The binder covers a largely hydrophobic surface of its target, a limonene-1,2-epoxide hydrolase family protein from Nocardioides. The surface includes a leucine-rich helical stretch near the C-terminus, strands bearing aromatic side chains, and another helix with its neighboring loops. Several lysines and arginines lie among them.

Target sequence: MTEPRDVVRAFLEHLDAGETDRANALLAPDVEWRNTRLPTVRGAKVAEALDMLTARGVGVRVELHHVGADGSTVLTDRHDTLTWKAYGSRFHVDGTFEVRDGLITLWDDRFSWGEASVASVAGLLRLLRGAR

The starting design is a 63-residue minibinder with two helices joined by a loop: DEEEEEEIIEEFEKLFKELAEDFKEIFEYIFGDDEGFDIDEFEEYFKYIYKYALELIKEELSQ

Computed backbone of the complex, before any changes:
Amino acid sequence: MTEPRDVVRAFLEHLDAGETDRANALLAPDVEWRNTRLPTVRGAKVAEALDMLTARGVGVRVELHHVGADGSTVLTDRHDTLTWKAYGSRFHVDGTFEVRDGLITLWDDRFSWGEASVASVAGLLRLLRGAR
Amino acid sequence: DEEEEEEIIEEFEKLFKELAEDFKEIFEYIFGDDEGFDIDEFEEYFKYIYKYALELIKEELSQ
């Protein structure tokens, strides 16, 4: 029996490793992907979105600080770094996941757009330095 | 020197346009069918990030 916490940890580890097919295999057909102040992405479009990101050279590195479960609900405390070439934007994310039958049905990331904006500027400076 | 500064700013603009174009296409793919998503608001956000980053680049070059 696969514990909900282990499913979410595996999902995030696959994203961190760029193993998008394996991450997508942990998504339920009815998954909802929520991001602060953006529209919810639903169903098969979630995997399609992750595939599109990968195809465009966008990756994510995940620093998972804590992961805890309350039944089927999994809470994560982490930092995500969005990457594209030398660009990297690192910001704090609080994630809430629901897991049903070993598959993720909810992926709700909450973060500060203020922090993300500062991180985006820093990422642009890093991109410029990397290209030189 | 002023010539080197201009080259760095031109390179930044080229890199930013490339990044912004890729992210715009990604956001349109993911959210473009959602009536609650306004790509023009995201373009304004990208312009703000560009201007802020450019100001920081110019400050570093003047040191």

All structures and outcomes here are predictions from a model, untested by experiment. Every substitution is in the binder, and each mutant is made from and compared with the reference, the best design so far.

## Mutant 1: position 45

Tyr45 to Trp ranks better than the starting design and becomes the reference. In helix 2, the tyrosine lies against target Trp113 and Ser117 and hydrogen-bonds to the serine. Tryptophan retains both the Trp113 contact and a hydrogen bond to Ser117. Its broader ring probably covers this patch more fully while still offering a polar group.

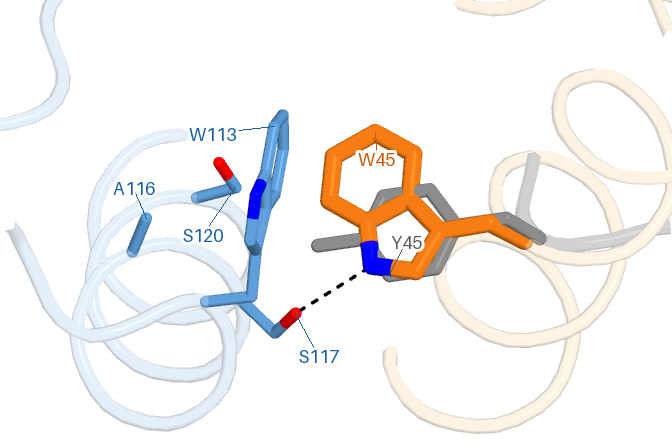
Tyr45 to Trp, with the old side chain in gray, the new one in orange, and target Trp113, Ala116, Ser117 and Ser120 in blue. Only one of the repeated predictions is pictured each time, with dashes for its possible hydrogen bonds; the text follows the consensus of the predictions, so the two can differ.

## Mutant 2: positions 19, 25 and 60

Leu19 to His, Glu25 to Asp and Glu60 to Arg together are strongly disfavored by the calculation. Histidine still meets target Trp84 but is more polar than leucine. The shorter Asp25 loses the salt bridge to target Arg56, Arg60 finds no lasting partner, and the binder shifts. Either helix 1 substitution could be costly, but their effects cannot be separated.

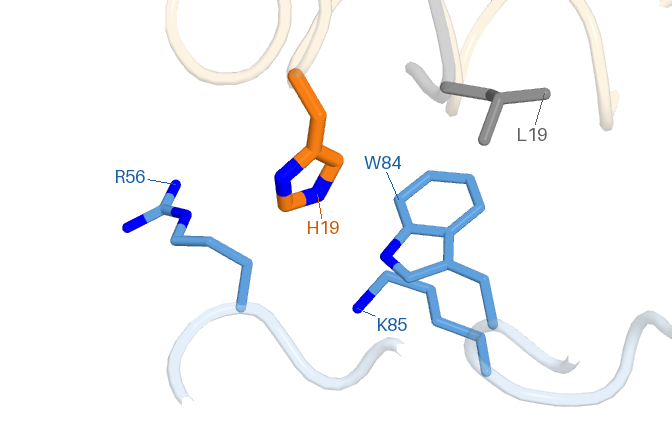
Leu19 to His near target Arg56, Trp84 and Lys85, with the old binder superposed on the new pose.

## Mutant 3: positions 15, 53 and 60

Combining Leu15 to Arg, Ala53 to Glu and Glu60 to Asn gives a mutant that is inferior by the score. The binder moves, and residue 15 trades target Leu127 for Leu124. Glu53 and Asn60 form hydrogen bonds to target Ser117 and Arg129, respectively, but binder Phe12 and Phe16 lose leucine contacts. The polar gains apparently do not repay the lost hydrophobic packing.

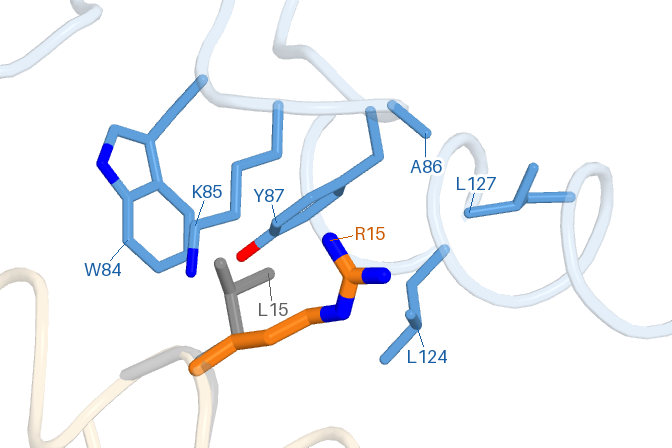
Leu15 to Arg near target Trp84, Tyr87, Leu124 and Leu127, with the old binder superposed on the new pose.

## Mutant 4: positions 45 and 49

Trp45 to Asn with Ile49 to Phe ranks worse. The small asparagine keeps none of the tryptophan's contacts. Ile49 lies among target Ser117, Ser120, Val121 and Leu124, whereas phenylalanine meets only Ser117, perhaps because a rigid ring fits the space poorly. Both helix 2 positions give up contacts, so either may be responsible.

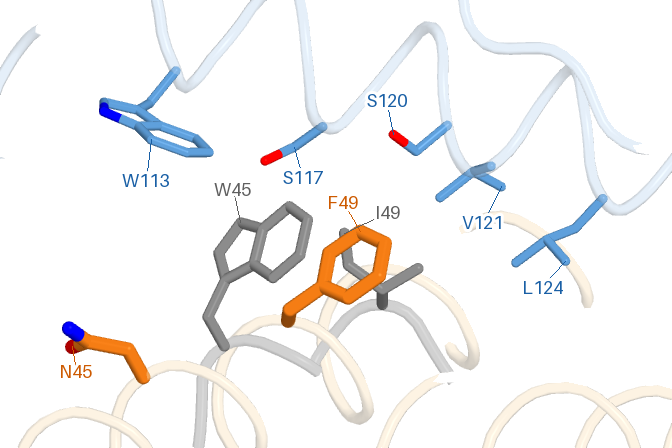
Ile49 to Phe and Trp45 to Asn facing target Trp113, Ser117, Ser120, Val121 and Leu124.

## Mutant 5: position 31

Phe31 to Met ranks about level with the reference and is not adopted. At the end of helix 1, the ring rests on target Leu38, Pro39 and Val41, a loop that methionine only grazes. The binder repositions, and new contacts, such as binder Phe27 with target Pro39, may offset those lost.

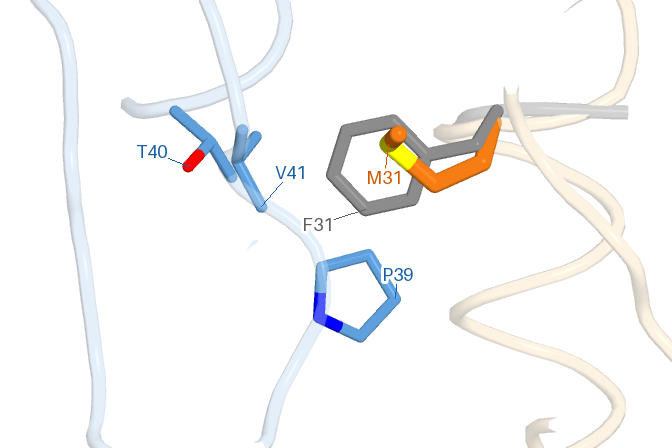
Phe31 to Met beside target Pro39, Thr40 and Val41, with the old binder superposed on the new pose.

## Mutant 6: positions 19 and 57

With Leu19 to Tyr and Ile57 to Phe, the design is far inferior by the score. Tyr19 reaches target Tyr87 as well as Trp84, while Phe57 keeps target Leu125 but leaves Leu128. The pose changes, and helix 1 loses contacts with target Val58, Leu124 and Leu127. The added bulk may keep the helices from seating as before.

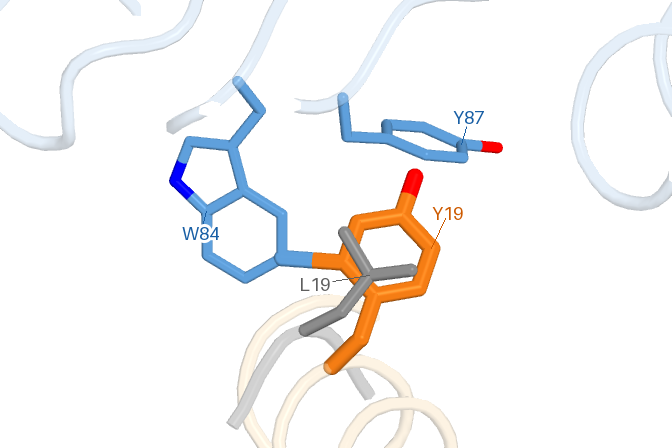
Leu19 to Tyr with target Trp84 and Tyr87.

## Mutant 7: positions 8, 15 and 60

Ile8 to Leu, Leu15 to Ile and Glu60 to Asp are jointly disfavored by the calculation. Residue 8 keeps target Leu128 but loses Arg132, residue 15 stays on target Leu127, and Asp60 gains a salt bridge to target Arg129. These modest differences do not clearly explain the result.

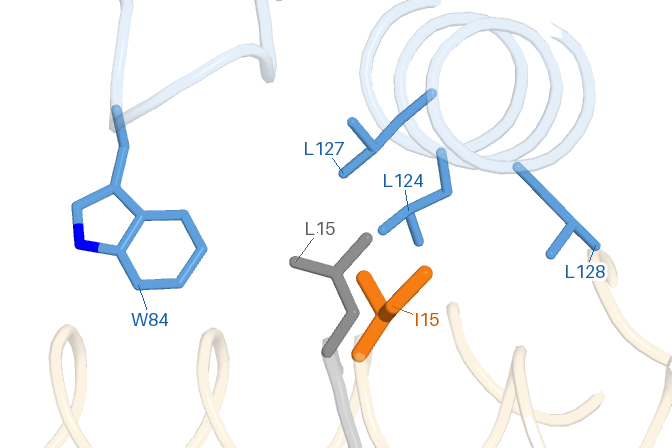
Leu15 to Ile among target Trp84, Leu124, Leu127 and Leu128.

## Mutant 8: position 57

Ile57 to Ala ranks worse. Late in helix 2, isoleucine spans target Leu125 and Leu128, but alanine's methyl group reaches only Leu128. Since alanine suits a helix well, lost hydrophobic coverage is a likelier cause than damage to the helix.

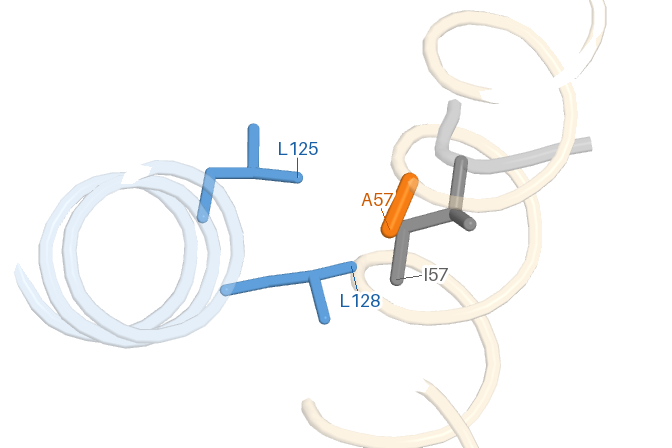
Ile57 to Ala opposite target Leu125 and Leu128.

## Mutant 9: position 49

Ile49 to Val is favored by the calculation and joins Trp45 in the reference. One carbon smaller, valine stays against target Ser120 and Val121 while giving up Ser117 and Leu124. Elsewhere, binder Phe37 gains target Leu38. A compact side chain may let the helices settle together more comfortably, although the contacts alone do not establish this.

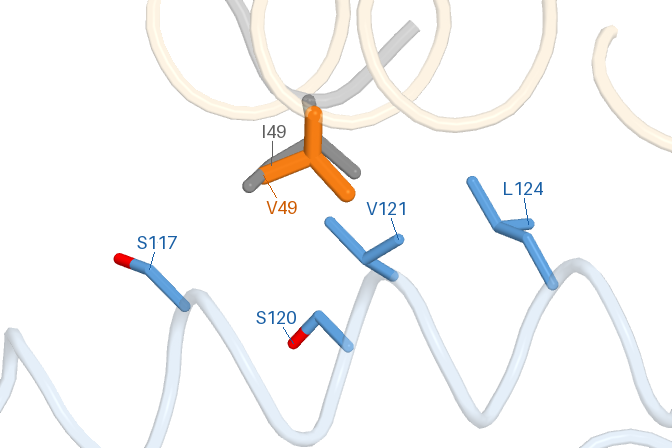
Ile49 to Val with target Ser117, Ser120, Val121 and Leu124.

## Mutant 10: position 29

Tyr29 to Arg ranks far worse than the new reference. The helix 1 tyrosine lies on target Glu48 and Met52. Arginine keeps only Met52 and brings its positive charge close to target Arg56, so repulsion is a likely cause. The backbone hydrogen bond between binder Ile30 and target Lys45 also disappears.

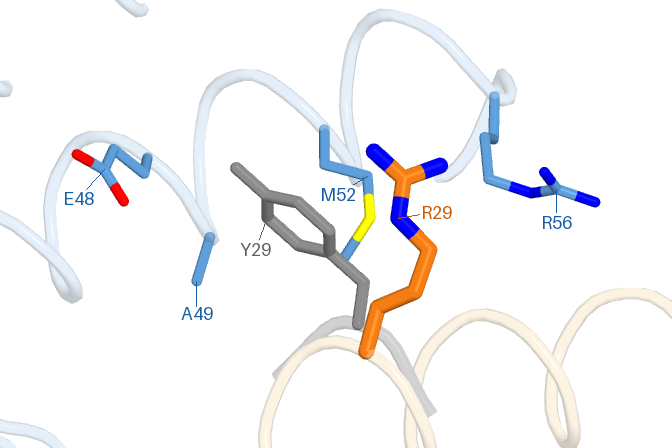
Tyr29 to Arg near target Glu48, Ala49, Met52 and Arg56.

## Mutant 11: positions 37 and 57

Pairing Phe37 to Pro with Ile57 to Val is heavily disfavored by the calculation. In the reference, the loop residue Phe37 covers target Leu38 and Pro39, and Ile57 covers target Leu125 and Leu128. The mutant cannot be placed reliably, so its contacts are unknown. Proline may distort the loop, and both substitutions remove hydrophobic surface.

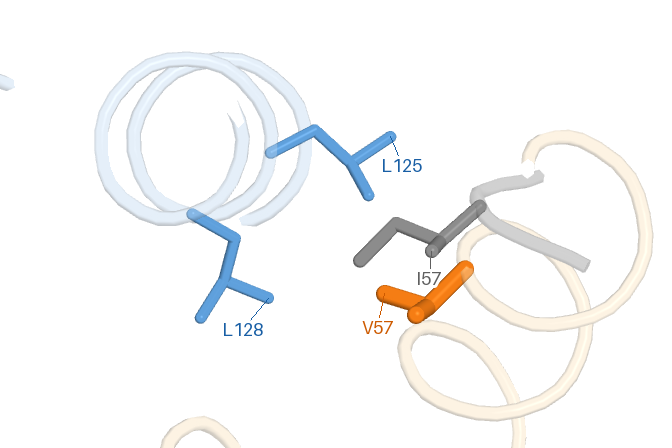
Ile57 to Val shown with target Leu125 and Leu128.

## Mutant 12: positions 11 and 56

Glu11 to Trp plus Leu56 to Phe is greatly inferior by the score. Beforehand, Glu11 lies against target Leu128, and Leu56 only brushes target Val121 and Leu125. Larger rings might seem suited to such nonpolar neighbors, but no dependable binding arrangement emerges, leaving the cause unresolved.

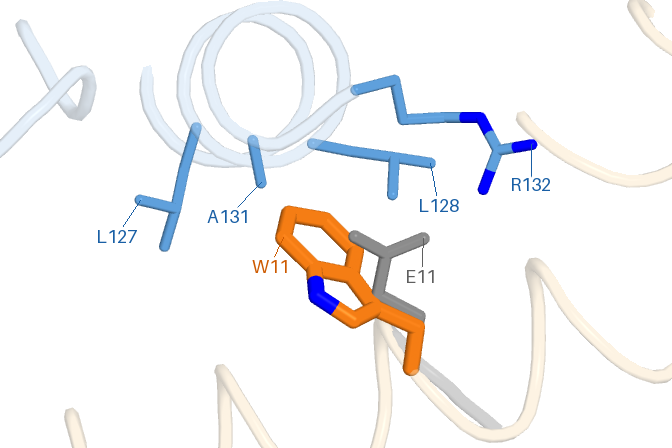
Glu11 to Trp near target Leu127, Leu128, Ala131 and Arg132, with the mutant superposed on the earlier pose.

## Mutant 13: position 27

Phe27 to Trp ranks much worse. This helix 1 phenylalanine makes only glancing contact with target Leu38, yet with tryptophan the placement of the whole binder becomes uncertain. The larger ring might crowd the interface or the binder's own fold, but there are no trustworthy new contacts to check.

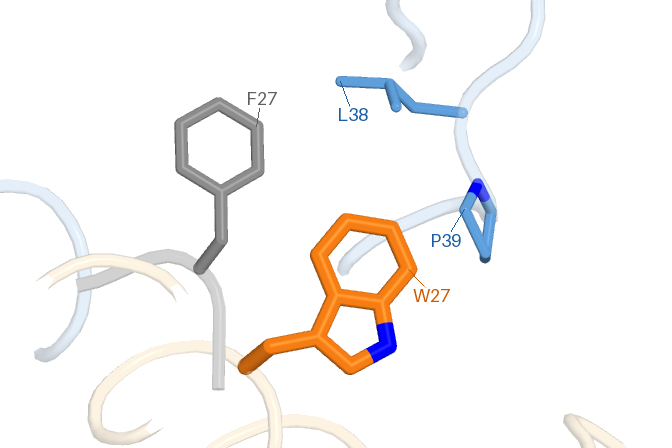
Phe27 to Trp shown with target Leu38 and Pro39.

## Mutant 14: position 48

Tyr48 to His is disfavored by the calculation. Neither side chain consistently touches the target from this helix 2 position, and the changes elsewhere are gains, so the contacts do not account for the outcome. An effect within the binder is possible.

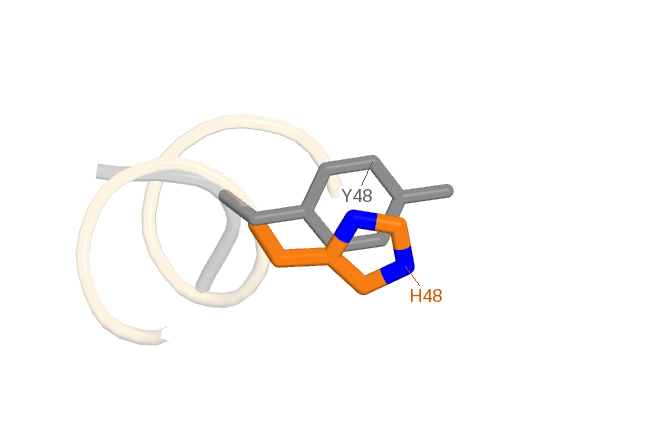
Tyr48 to His, with no target residue near enough to be drawn.

## Mutant 15: positions 36 and 53

Gly36 to Arg and Ala53 to Phe together rank far worse. The flexible loop glycine, which skims target Pro39, gives way to a positive charge near target Arg42. Residue 53 moves from target Leu124 to Ser117, Ser120 and Val121, and as the binder shifts, its Phe12 and Leu15 lose target Leu128. Repulsion, loop strain and crowding could each contribute.

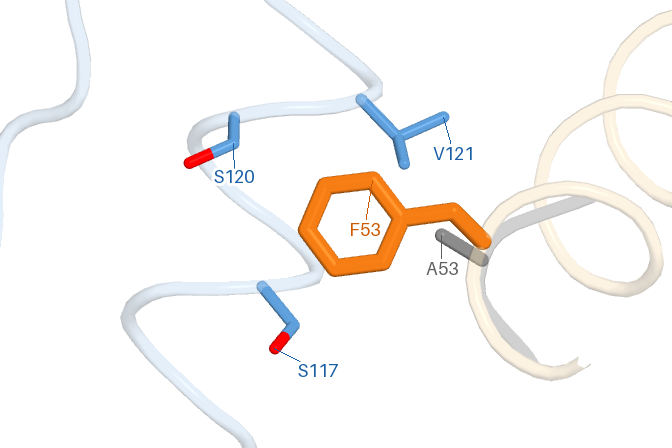
Ala53 to Phe against target Ser117, Ser120 and Val121, with the old binder superposed on the new pose.

## Mutant 16: positions 19 and 34

Leu19 to Val with Asp34 to Val is far inferior by the score. Both positions keep their target partners: Trp84 and Tyr87 for residue 19, and Pro39 for residue 34. Elsewhere, binder Phe16 loses target Leu124 and binder Glu18 loses target Trp84, but other contacts form. The pattern does not single out either valine.

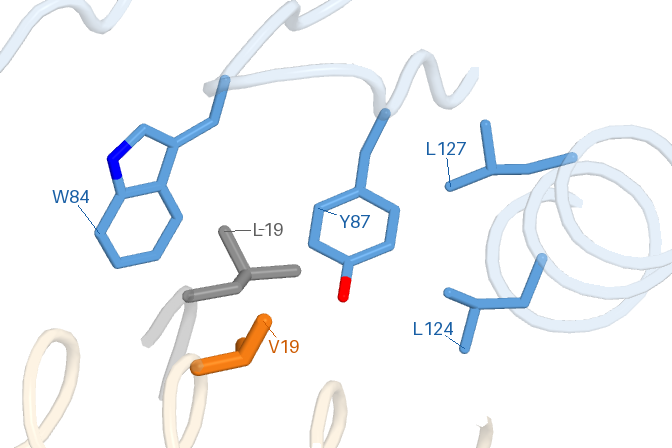
Leu19 to Val among target Trp84, Tyr87, Leu124 and Leu127.

## Mutant 17: positions 31 and 45

Phe31 to Pro combined with Trp45 to Glu is strongly disfavored by the calculation. The substitutions remove the ring on target Leu38, Pro39 and Val41 and the ring on target Trp113 and Ser120, and no reliable complex is predicted. Proline tends to disrupt helices and glutamate is a poor substitute for aromatic surface, so both are plausible liabilities.

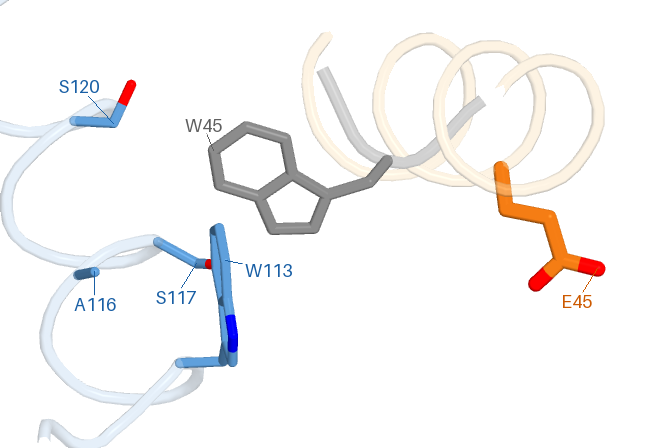
Trp45 to Glu shown with target Trp113, Ala116, Ser117 and Ser120.

## Mutant 18: positions 22, 34 and 42

Asp22 to Phe, Asp34 to Leu and Phe42 to Met yield a design that is superior by the score, and all three enter the reference. Residue 22 gives up a salt bridge to target Arg56 and a hydrogen bond to target Trp84, instead laying its ring against both residues and Val58. Leu34 extends the loop's contact from target Pro39 to Val41, while residue 42 has no stable target partner in either form. Wider hydrophobic coverage probably helps, but no single substitution can be credited.

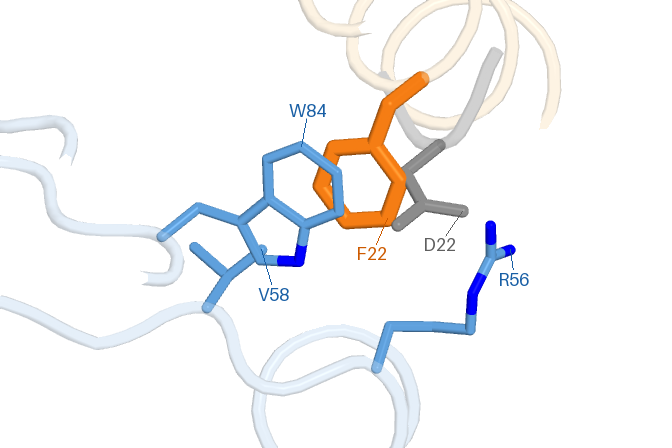
Asp22 to Phe against target Arg56, Val58 and Trp84.

## Mutant 19: positions 19 and 52

Leu19 to Val with Tyr52 to Leu ranks better, and both are kept. Val19 retains target Tyr87 and Leu124 but drops Trp84 and Leu127. Leu52 retains target Val121 but drops Val118. Binder Phe12 regains target Leu124, suggesting that smaller side chains let other residues settle. The same Val19 appears in the much poorer mutant 16, so the outcome seems to depend on the substitutions that accompany it.

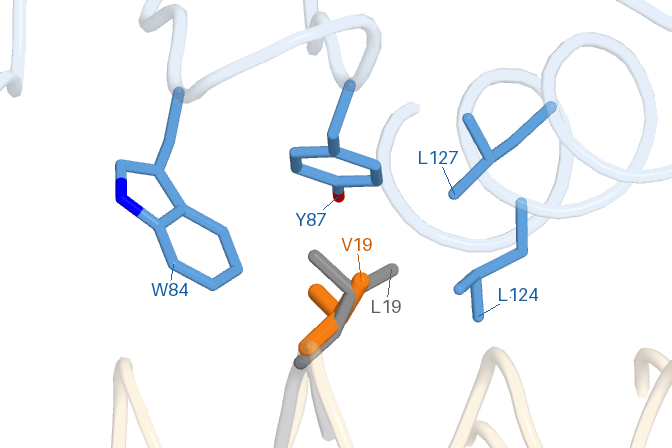
Leu19 to Val with target Trp84, Tyr87, Leu124 and Leu127.

## What the target asks of a binder

Mutant 19 is the best design overall. It ranks far better than the start, and its interface is predicted with confidence. Its new residues are Val19, Phe22, Leu34, Met42, Trp45, Val49 and Leu52.

Final sequence: DEEEEEEIIEEFEKLFKEVAEFFKEIFEYIFGDLEGFDIDEMEEWFKYVYKLALELIKEELSQ

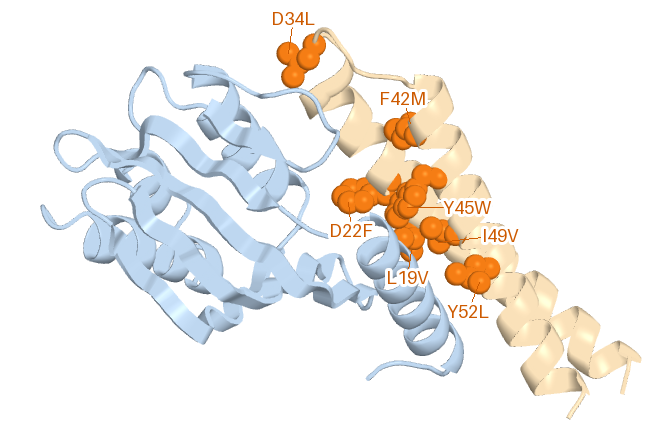
The final complex, with the target in pale blue, the binder in pale orange, and side chains that differ from the start as orange spheres.

The predictions favor a long hydrophobic face on helix 1. Binder Phe12, Leu15 and Phe16 cover target Leu124, Leu127 and Leu128, while an aliphatic residue 19 and phenylalanines at 22 and 23 cover the region around target Trp84 and Tyr87. Binder Ile26, Tyr29 and Ile30 gather around target Met52, and nonpolar residues at 31, 34 and 37 meet the target's Pro39 loop. Binder Glu18 and Glu25 complement target Lys85 and Arg56.

On helix 2, the predictions favor matching size to site: tryptophan at 45 against target Trp113 and Ser117, a compact valine at 49, and isoleucine at 57 to span target Leu125 and Leu128. Each of these choices is supported by a single-substitution mutant.

The clearest things to avoid are arginine at binder position 29, near target Arg56, along with tryptophan at 27, histidine at 48 and alanine at 57. With less certainty, because they occur only in combinations, the predictions also disfavor rings at 19, 49 and 53, nonaromatic polar residues at 45, arginine at 36, and proline at 31 or 37.